Substitutions in a minibinder against an Amycolatopsis peptidase

The target was a peptidase from Amycolatopsis, possibly a single domain of the enzyme.

Target sequence: MFAVLPAVMLGLCVSSADGASSGKVTTGRPPDSGSAVNLVDYTDNDGAASTVVLTGGIGDFGAAVSVDANGAVSPDHDGGLELTLSQGSFRLDVVELDRHVAAVMSTFPPDRTTCSGTVSATAPTPIVAGSGTGAYRGIKGTFTLTVTIAEVDARANCGPGSAFLDQIIVTAGSGTVSRA

The site lay mostly on the target's loops, around Asn45 to Gly47, Val73 to Asp76 and Asn157 to Phe164, with nearby strands supplying Asp153, Leu165 and Asp166. The binder was a helical protein of 94 residues.

Starting binder: SQYEEIYDEVRDLYLAAVNGEDVSDLREQLRDILASVKDAIAKVDPESGIGKILQFVAGAIEEDLAQDMDLADFRKASNTYLINMKKIVRLANQ

Backbone model:
């Protein structure tokens, strides 16, 4: 199973509903035609350190949190990643990405002497239709994201069942986004 | 299963820490989790993969309870326990 993308504390409480600033965004608004956007997300094993930054056609920042199919916070990687950004929110469908991560993690760790490794998986990661709020209402598109996991497990009984100690996860890539 | 129940208890602690619940309540939850983990240890072969991870988790909880922990400490610790309990549930389902 893919290691947990940590839930972001307090970022879940920020509403970018229509009341933020008259509900209209005057900067960073995605164009009607597709625009290239870069995404970088970083977390460590602290659960609250998930930071996401979008650059290019969108300039925004905030937090990322794992969610289930209904959008509820779920540390179990139930297929969704909610981006809660300063101008609004949207959700990524990470089912395919999670599947690829699970595959590369299935024989983790690659270094059996130190019980450690750095592994990567890449997959298309579409925006969940209808998930956008605020500036991102109607957003659509697909990212191609690479997850890189650097992890150390306990050396005692090292193997696929070794006890987890610590990790850093970086997710990065780009996509084409537009307004519906 | 007993392992899924422990997983759920750890998830509840994780979410409680994320939601900023009182540290003294979080410590009490963690003591309850330790008791559940110790009960599971008593029912498993200590040399099995599951047994070794359970013992690791119990030891980690005991070390954490010996320290003053703030909310960030609880979030980090809970995430570590959660990942390890997920490994146990996966192994039990093989």
């Amino acid at each position: 199973m893919f290691a947990v993308l940590p839930a972001v504390m307090l970022g879940l409480c920020v509403s970018s509903a229509d009341g933020a600033s008259s509900g209209k965004v005057t900067t960073g608004r995605p164009p009607d035609s597709g625009s290239a956007v870069n995404l970088v997300d970083y977390t460590d094993n602290d659960g609250a350190a998930s930071t996401v930054v979008l650059t290019g056609g969108i300039g925004d920042f905030g937090a990322a949190v794992s969610v289930d199919a209904n959008g509820a916070v779920s540390p179990d990687h139930d297929g969704g990643l909610e981006l809660t950004l300063s101008q609004g929110s949207f959700r990524l469908d990470v089912v395919e990405l999670d599947r690829h991560v699970a595959a590369v993690m299935s024989t983790f760790p690659p270094d059996r002497t130190t019980c450690s490794g750095t592994v990567s998986a890449t997959a298309p990661t579409p925006i969940v239709a209808g998930s956008g709020t605020g500036a991102y209402r109607g957003i659509k598109g697909t990212f191609t994201l690479t997850v890189t996991i650097a992890e150390v497990d306990a050396r005692a009984n090292c193997g696929p069942g070794s006890a987890f100690l610590d990790q850093i996860i970086v997710t990065a890539g780009s996509g084409t986004v537009s307004r519906a | 299963s007993q392992y899924e129940e422990i997983y759920d208890e750890v998830r509840d602690l994780y979410l409680a820490a994320v939601n900023g619940e009182d540290v003294s309540d979080l410590r009490e939850q963690l003591r309850d989790i330790l008791a559940s983990v110790k009960d599971a240890i008593a029912k498993v072969d200590p040399e099995s993969g599951i047994g070794k991870i359970l013992q690791f988790v119990a030891g980690a909880i005991e070390e954490d309870l010996a320290q003053d922990m703030d909310l960030a400490d609880f979030r980090k610790a809970s995430n570590t326990y959660l990942i390890n309990m997920k490994k146990i549930v996966r192994l039990a389902n093989q």

All structures and binding outcomes here came from computation, and none was measured. Each design was made from the template, meaning the best design so far, and compared with it.

The first design carried Y7F in helix 1, where the binder's Tyr7 lay against the target's Asp76 and hydrogen-bonded to it. It was predicted to bind far worse, and no reliable pose emerged. Phenylalanine keeps the ring but lacks the hydroxyl, so the bond to Asp76 probably mattered.

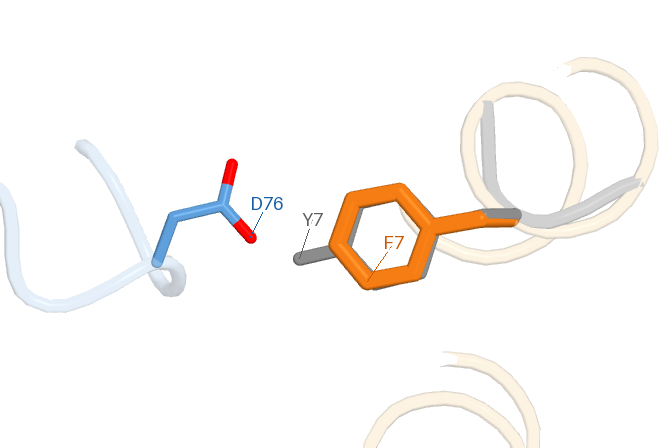
Y7F overlaid on the template's pose near Asp76, with the old side chain gray, the new one orange and target residues blue. The close-ups each come from a single predicted structure, whose polar contacts are dashed; the text goes by what most predictions agree on, which may be fewer bonds.

N84D changed the binder's Asn84 in helix 4, which rested on the target's Ala163 and Phe164 and hydrogen-bonded to the Phe164 backbone. Predicted binding was worse, and the binder's position was uncertain. Aspartate is similar in shape, but its negative charge and inability to donate a hydrogen bond may have suited this spot poorly.

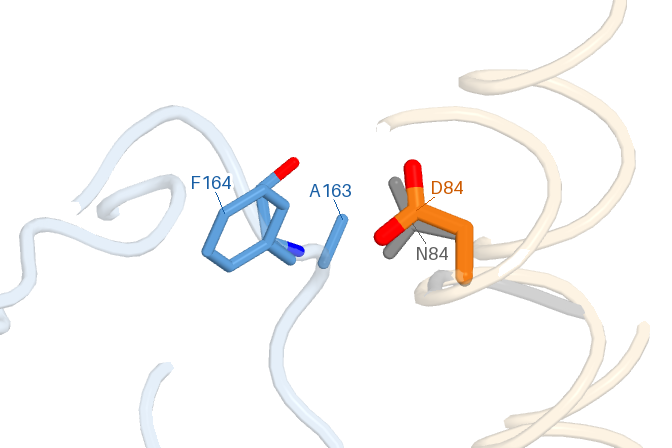
N84D overlaid on the template's pose, with the target's Ala163 and Phe164.

G49A in helix 3 came with R75T in helix 4. The binder's Gly49 only grazed the target's Asn157, as Arg75 did the target's Ala48. This design was predicted to bind far worse and could not be placed with confidence. Such faint contacts explained little, and neither substitution could be singled out.

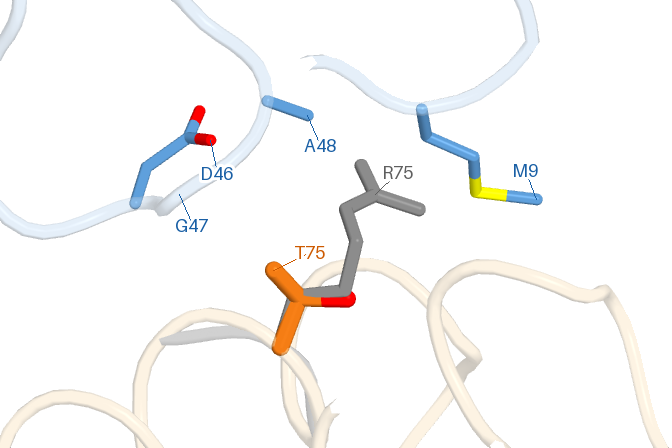
R75T overlaid on the template's pose, with the target's Met9 and Asp46 to Ala48.

N84Q returned to the asparagine bonded to the target's Phe164 backbone. The prediction was far worse binding, with no dependable pose. Glutamine keeps the amide but adds a methylene, suggesting that reach mattered here as well as chemistry.

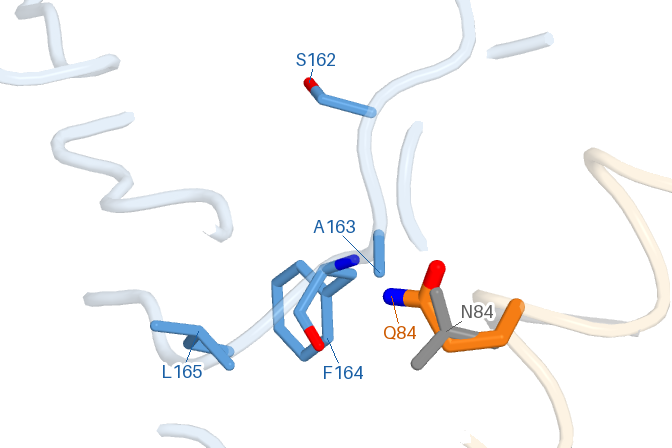
N84Q overlaid on the template's pose, with the target's Ser162 to Leu165.

Another design paired V18L, at a helix 1 valine that brushed the target's Met9, with N84S, at the same asparagine. It was predicted to bind far worse, and its placement was unresolved. Serine may have been too short to reach the Phe164 backbone, although V18L could have contributed.

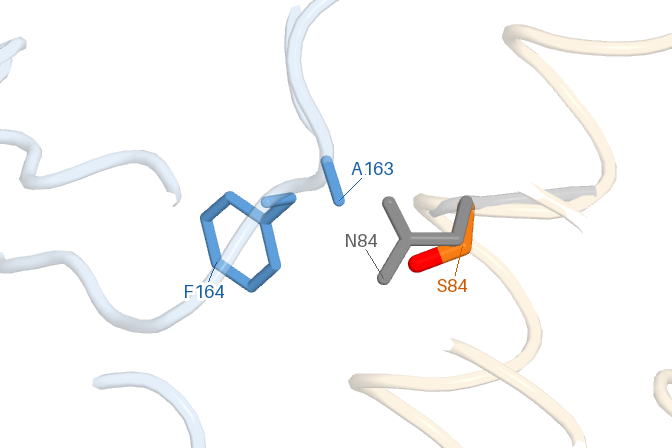
N84S overlaid on the template's pose, with the target's Ala163 and Phe164.

R31E in helix 2 and A60Q in helix 3 replaced binder residues that had no consistent contact with the target. The pair was predicted to bind better, and this design became the template. Neither new residue engaged the target. Elsewhere, the binder's Tyr14 gained packing on the target's Gly47 and a hydrogen bond to the Ala48 backbone, while the binder's Arg75 settled against Asp46. The benefit was presumably indirect and could not be assigned to either substitution.

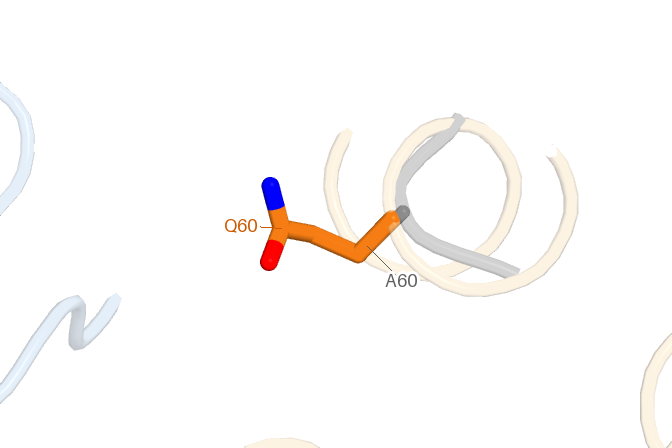
A60Q, with no target residue near enough to draw.

Y14F and R75Y were then combined. The binder's Tyr14 lay on the target's Gly47, Ala48 and Pro75 and hydrogen-bonded to the backbone of Asp46 and Ala48, while Arg75 formed a salt bridge with Asp46. Binding was predicted to be far worse, with no trustworthy pose. Losing the hydroxyl, the positive charge or both could have weakened the hold on this loop.

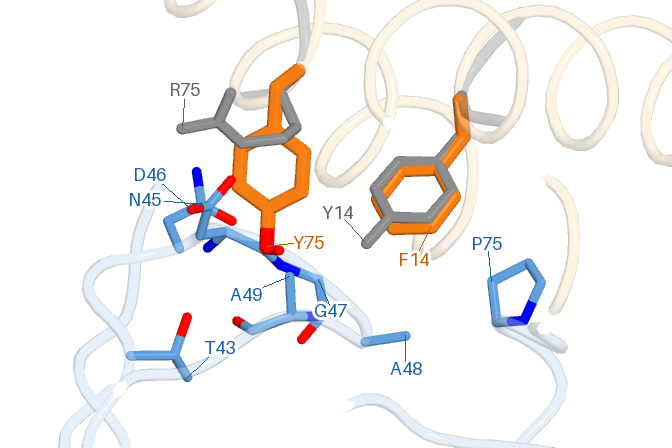
Y14F and R75Y overlaid on the template's pose, with the target's Asn45 to Ala49 and Pro75.

F56D and K76L came together. The binder's Phe56 covered the target's Ala154, Ala163 and Leu165, and Lys76 lay along Asp44 and Asn45, with a salt bridge and a backbone hydrogen bond to Asp44. The design was predicted to bind far worse, and no clear pose was found. Either substitution could have been responsible, since one put a charge on a nonpolar patch and the other took an acid's partner away.

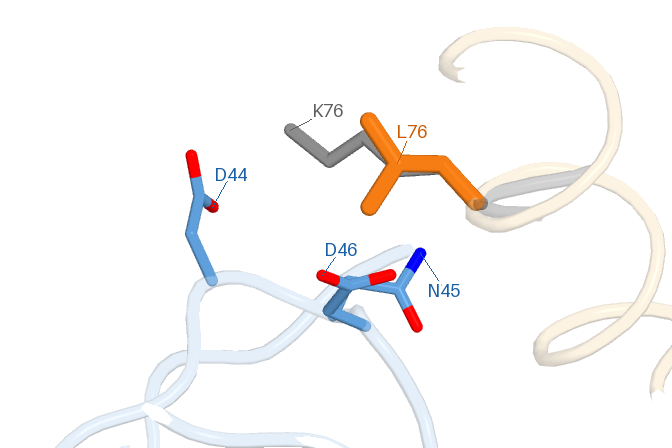
K76L overlaid on the template's pose, with the target's Asp44 to Asp46.

V18Y and G49Q enlarged binder residues that made no lasting target contact in the template. Predicted binding was better, and both substitutions were carried forward. Tyr18 packed on the target's Val73, and Gln49 hydrogen-bonded to the Gly161 backbone. The pose also shifted. The binder's Arg11 gained contact with the target's Asp76, Arg75 moved from Asp46 to Gly47, and Lys76 bonded to the Asn45 backbone, while Tyr14 gave up its Gly47 packing and Ala48 bond. Longer side chains probably helped by spanning gaps, though their separate effects were unknown.

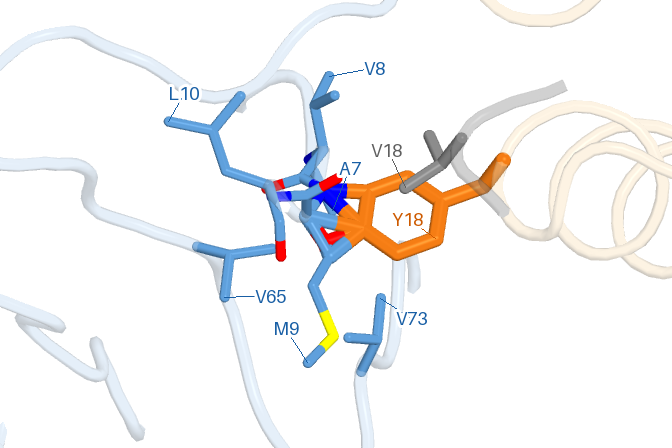
V18Y with the target's Ala7 to Leu10, Val65 and Val73.

Y18F was joined by K86H, altering the binder's tyrosine on the target's Val73 and a helix 4 lysine on the target's Val4. This design was predicted to bind far worse and lacked a credible pose. Tyr18 had shown no hydrogen bond to the target, so the contacts offered no clear explanation.

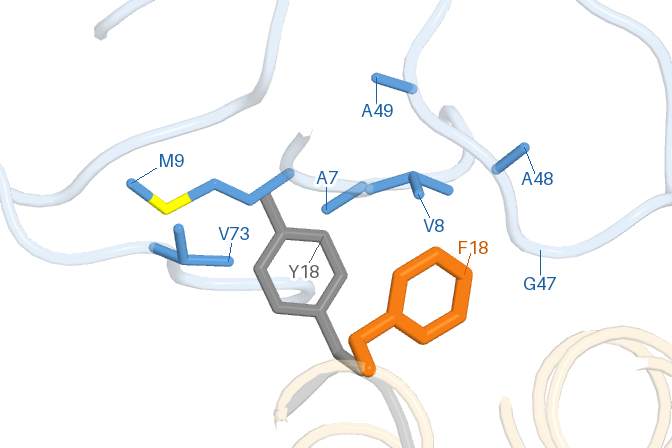
Y18F overlaid on the template's pose, with target residues including Met9, Gly47 and Val73.

I53L changed a helix 3 isoleucine that just reached the target's Gly161. It was predicted to bind far better and became the template. Leu53 packed on the target's Ala163, which the binder's Phe56 had also contacted. Leucine branches farther from the backbone than isoleucine and favors helices more, so it probably fitted this small nonpolar surface more comfortably.

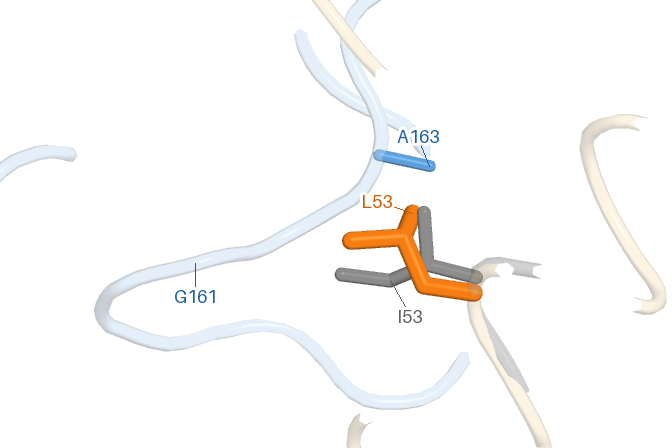
I53L with the target's Gly161 and Ala163.

Y18M replaced the binder's Tyr18, by then only lightly touching the target's Gly47 and Val65. The design was predicted to bind worse. Met18 packed on the target's Gly47 and Ala48, so closer contact did not account for the outcome. The rigid ring may have supported the pose better than a flexible chain.

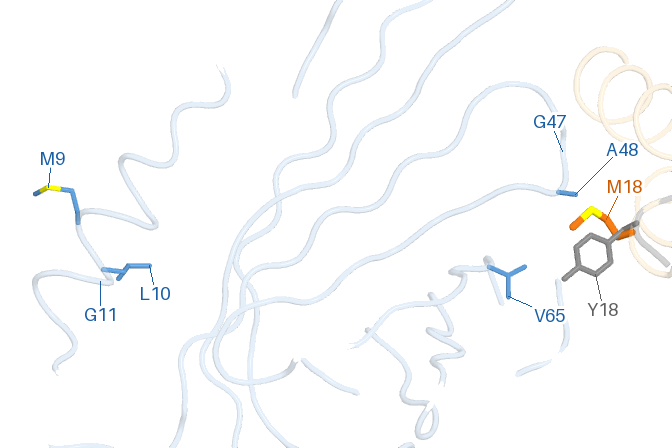
Y18M with the target's Met9, Gly47, Ala48 and Val65.

R11H and T80H were introduced together. The binder's Arg11 lay on the target's Pro75 and formed a salt bridge with Asp76, while Thr80 hydrogen-bonded to Asn45 and touched Phe164. Far worse binding was predicted. His11 stayed on Pro75 but made a hydrogen bond to Asp76 in place of the salt bridge. His80 stayed on Phe164 and bonded to the Leu165 backbone instead of Asn45. The binder's Asn79 gained packing on Asn45, but Lys76 lost its Asn45 bond and its salt bridge to the target's Asp166. The new contacts apparently could not make up for the lost charge pairs.

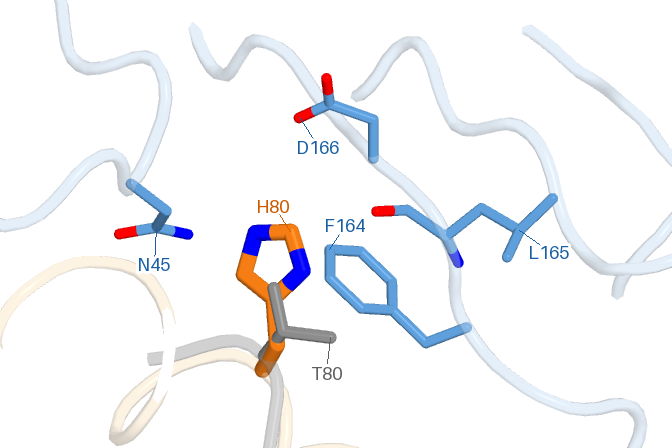
T80H with the target's Asn45 and Phe164 to Asp166.

L53T and K86W changed the binder's leucine on the target's Ala163 and a lysine that skimmed the target's Pro75 and Asp76. The pair was predicted to bind far worse. Thr53 still touched Ala163 and hydrogen-bonded to Asn157 and the Gly161 backbone, while Trp86 found no steady partner. The binder's Gln49 gained contacts with Asn157 and Gly161, but Lys52 lost its bond to Asn157 and Lys76 its bridge to Asp166. Polar bonds may have been a poor trade for leucine's packing, though K86W could share the responsibility.

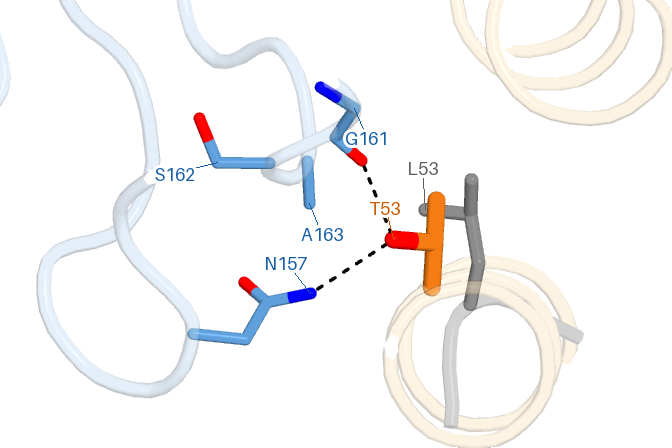
L53T with the target's Asn157 and Gly161 to Ala163.

K87N altered a helix 4 lysine that formed a salt bridge with the target's Asp153, lay on Gly161 and hydrogen-bonded to the Ser162 backbone. Predicted binding was about the same, and the template was kept. Asn87 only grazed Ser162, and the binder's Lys76 lost contact with the target's Asp46. The Lys87 interactions apparently added little, perhaps because water competed for them.

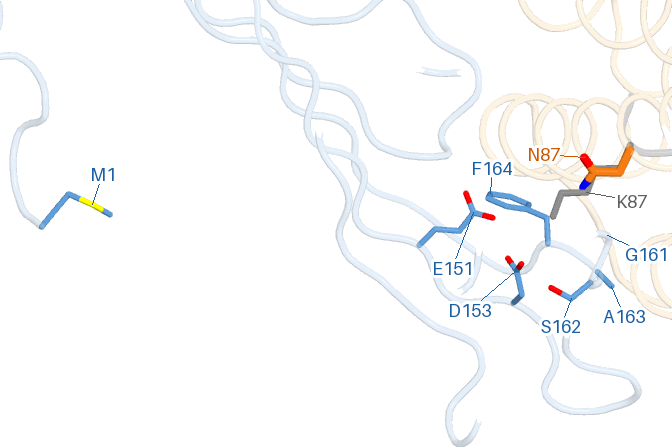
K87N with the target's Glu151, Asp153 and Gly161 to Phe164.

Y14F was then paired with K87S, changing the binder's tyrosine on the target's Pro75 and the lysine bridging to Asp153. This design was predicted to bind far worse, with an uncertain pose. The tolerance of K87N cast suspicion on Y14F, but serine differs from asparagine, and Tyr14 showed no hydrogen bond to the target in this template, so the cause remained open.

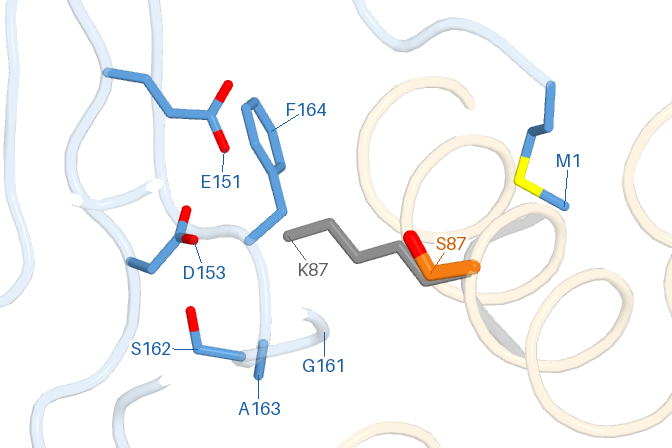
K87S overlaid on the template's pose, with the target's Glu151, Asp153 and Gly161 to Phe164.

The best design overall carried V18Y, R31E, G49Q, I53L and A60Q. It was predicted to bind far better than the starting binder, with a confidently modelled interface.

Best binder: SQYEEIYDEVRDLYLAAYNGEDVSDLREQLEDILASVKDAIAKVDPESQIGKLLQFVAGQIEEDLAQDMDLADFRKASNTYLINMKKIVRLANQ

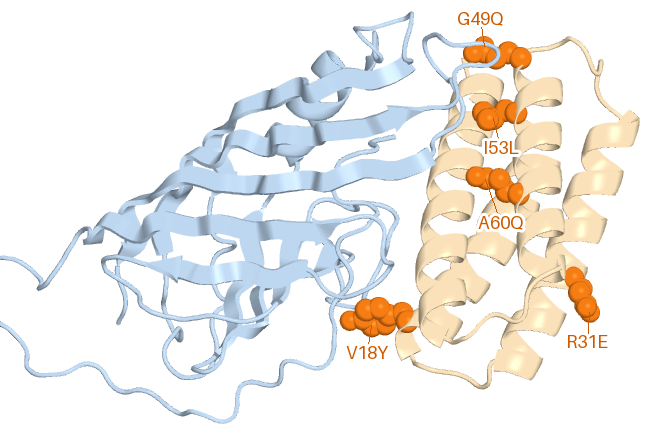
The whole complex, with the target pale blue, the binder pale orange and side chains that differed from the start as orange spheres.

The predictions favored a binder that covered the target's Ala154, Ala163 and Leu165 with nonpolar side chains, namely Leu53 and Phe56, while Ile83 lay on Phe164. Single substitutions gave the clearest preferences: leucine over isoleucine at binder position 53, asparagine at 84 for the Phe164 backbone, tyrosine at 7 for the target's Asp76, and tyrosine over methionine at 18.

Evidence from paired substitutions was less certain. It supported keeping the binder's Arg11 and Lys76 opposite the target's Asp76 and Asp166, Tyr14 on Pro75, Thr80 at Asn45, and Gln49 near the Pro160 and Gly161 backbone. The positive charge at binder position 87 appeared dispensable. The predictions argued against stripping tyrosine hydroxyls, changing the length or charge of Asn84, or putting polar side chains on the nonpolar patch, even when they added hydrogen bonds.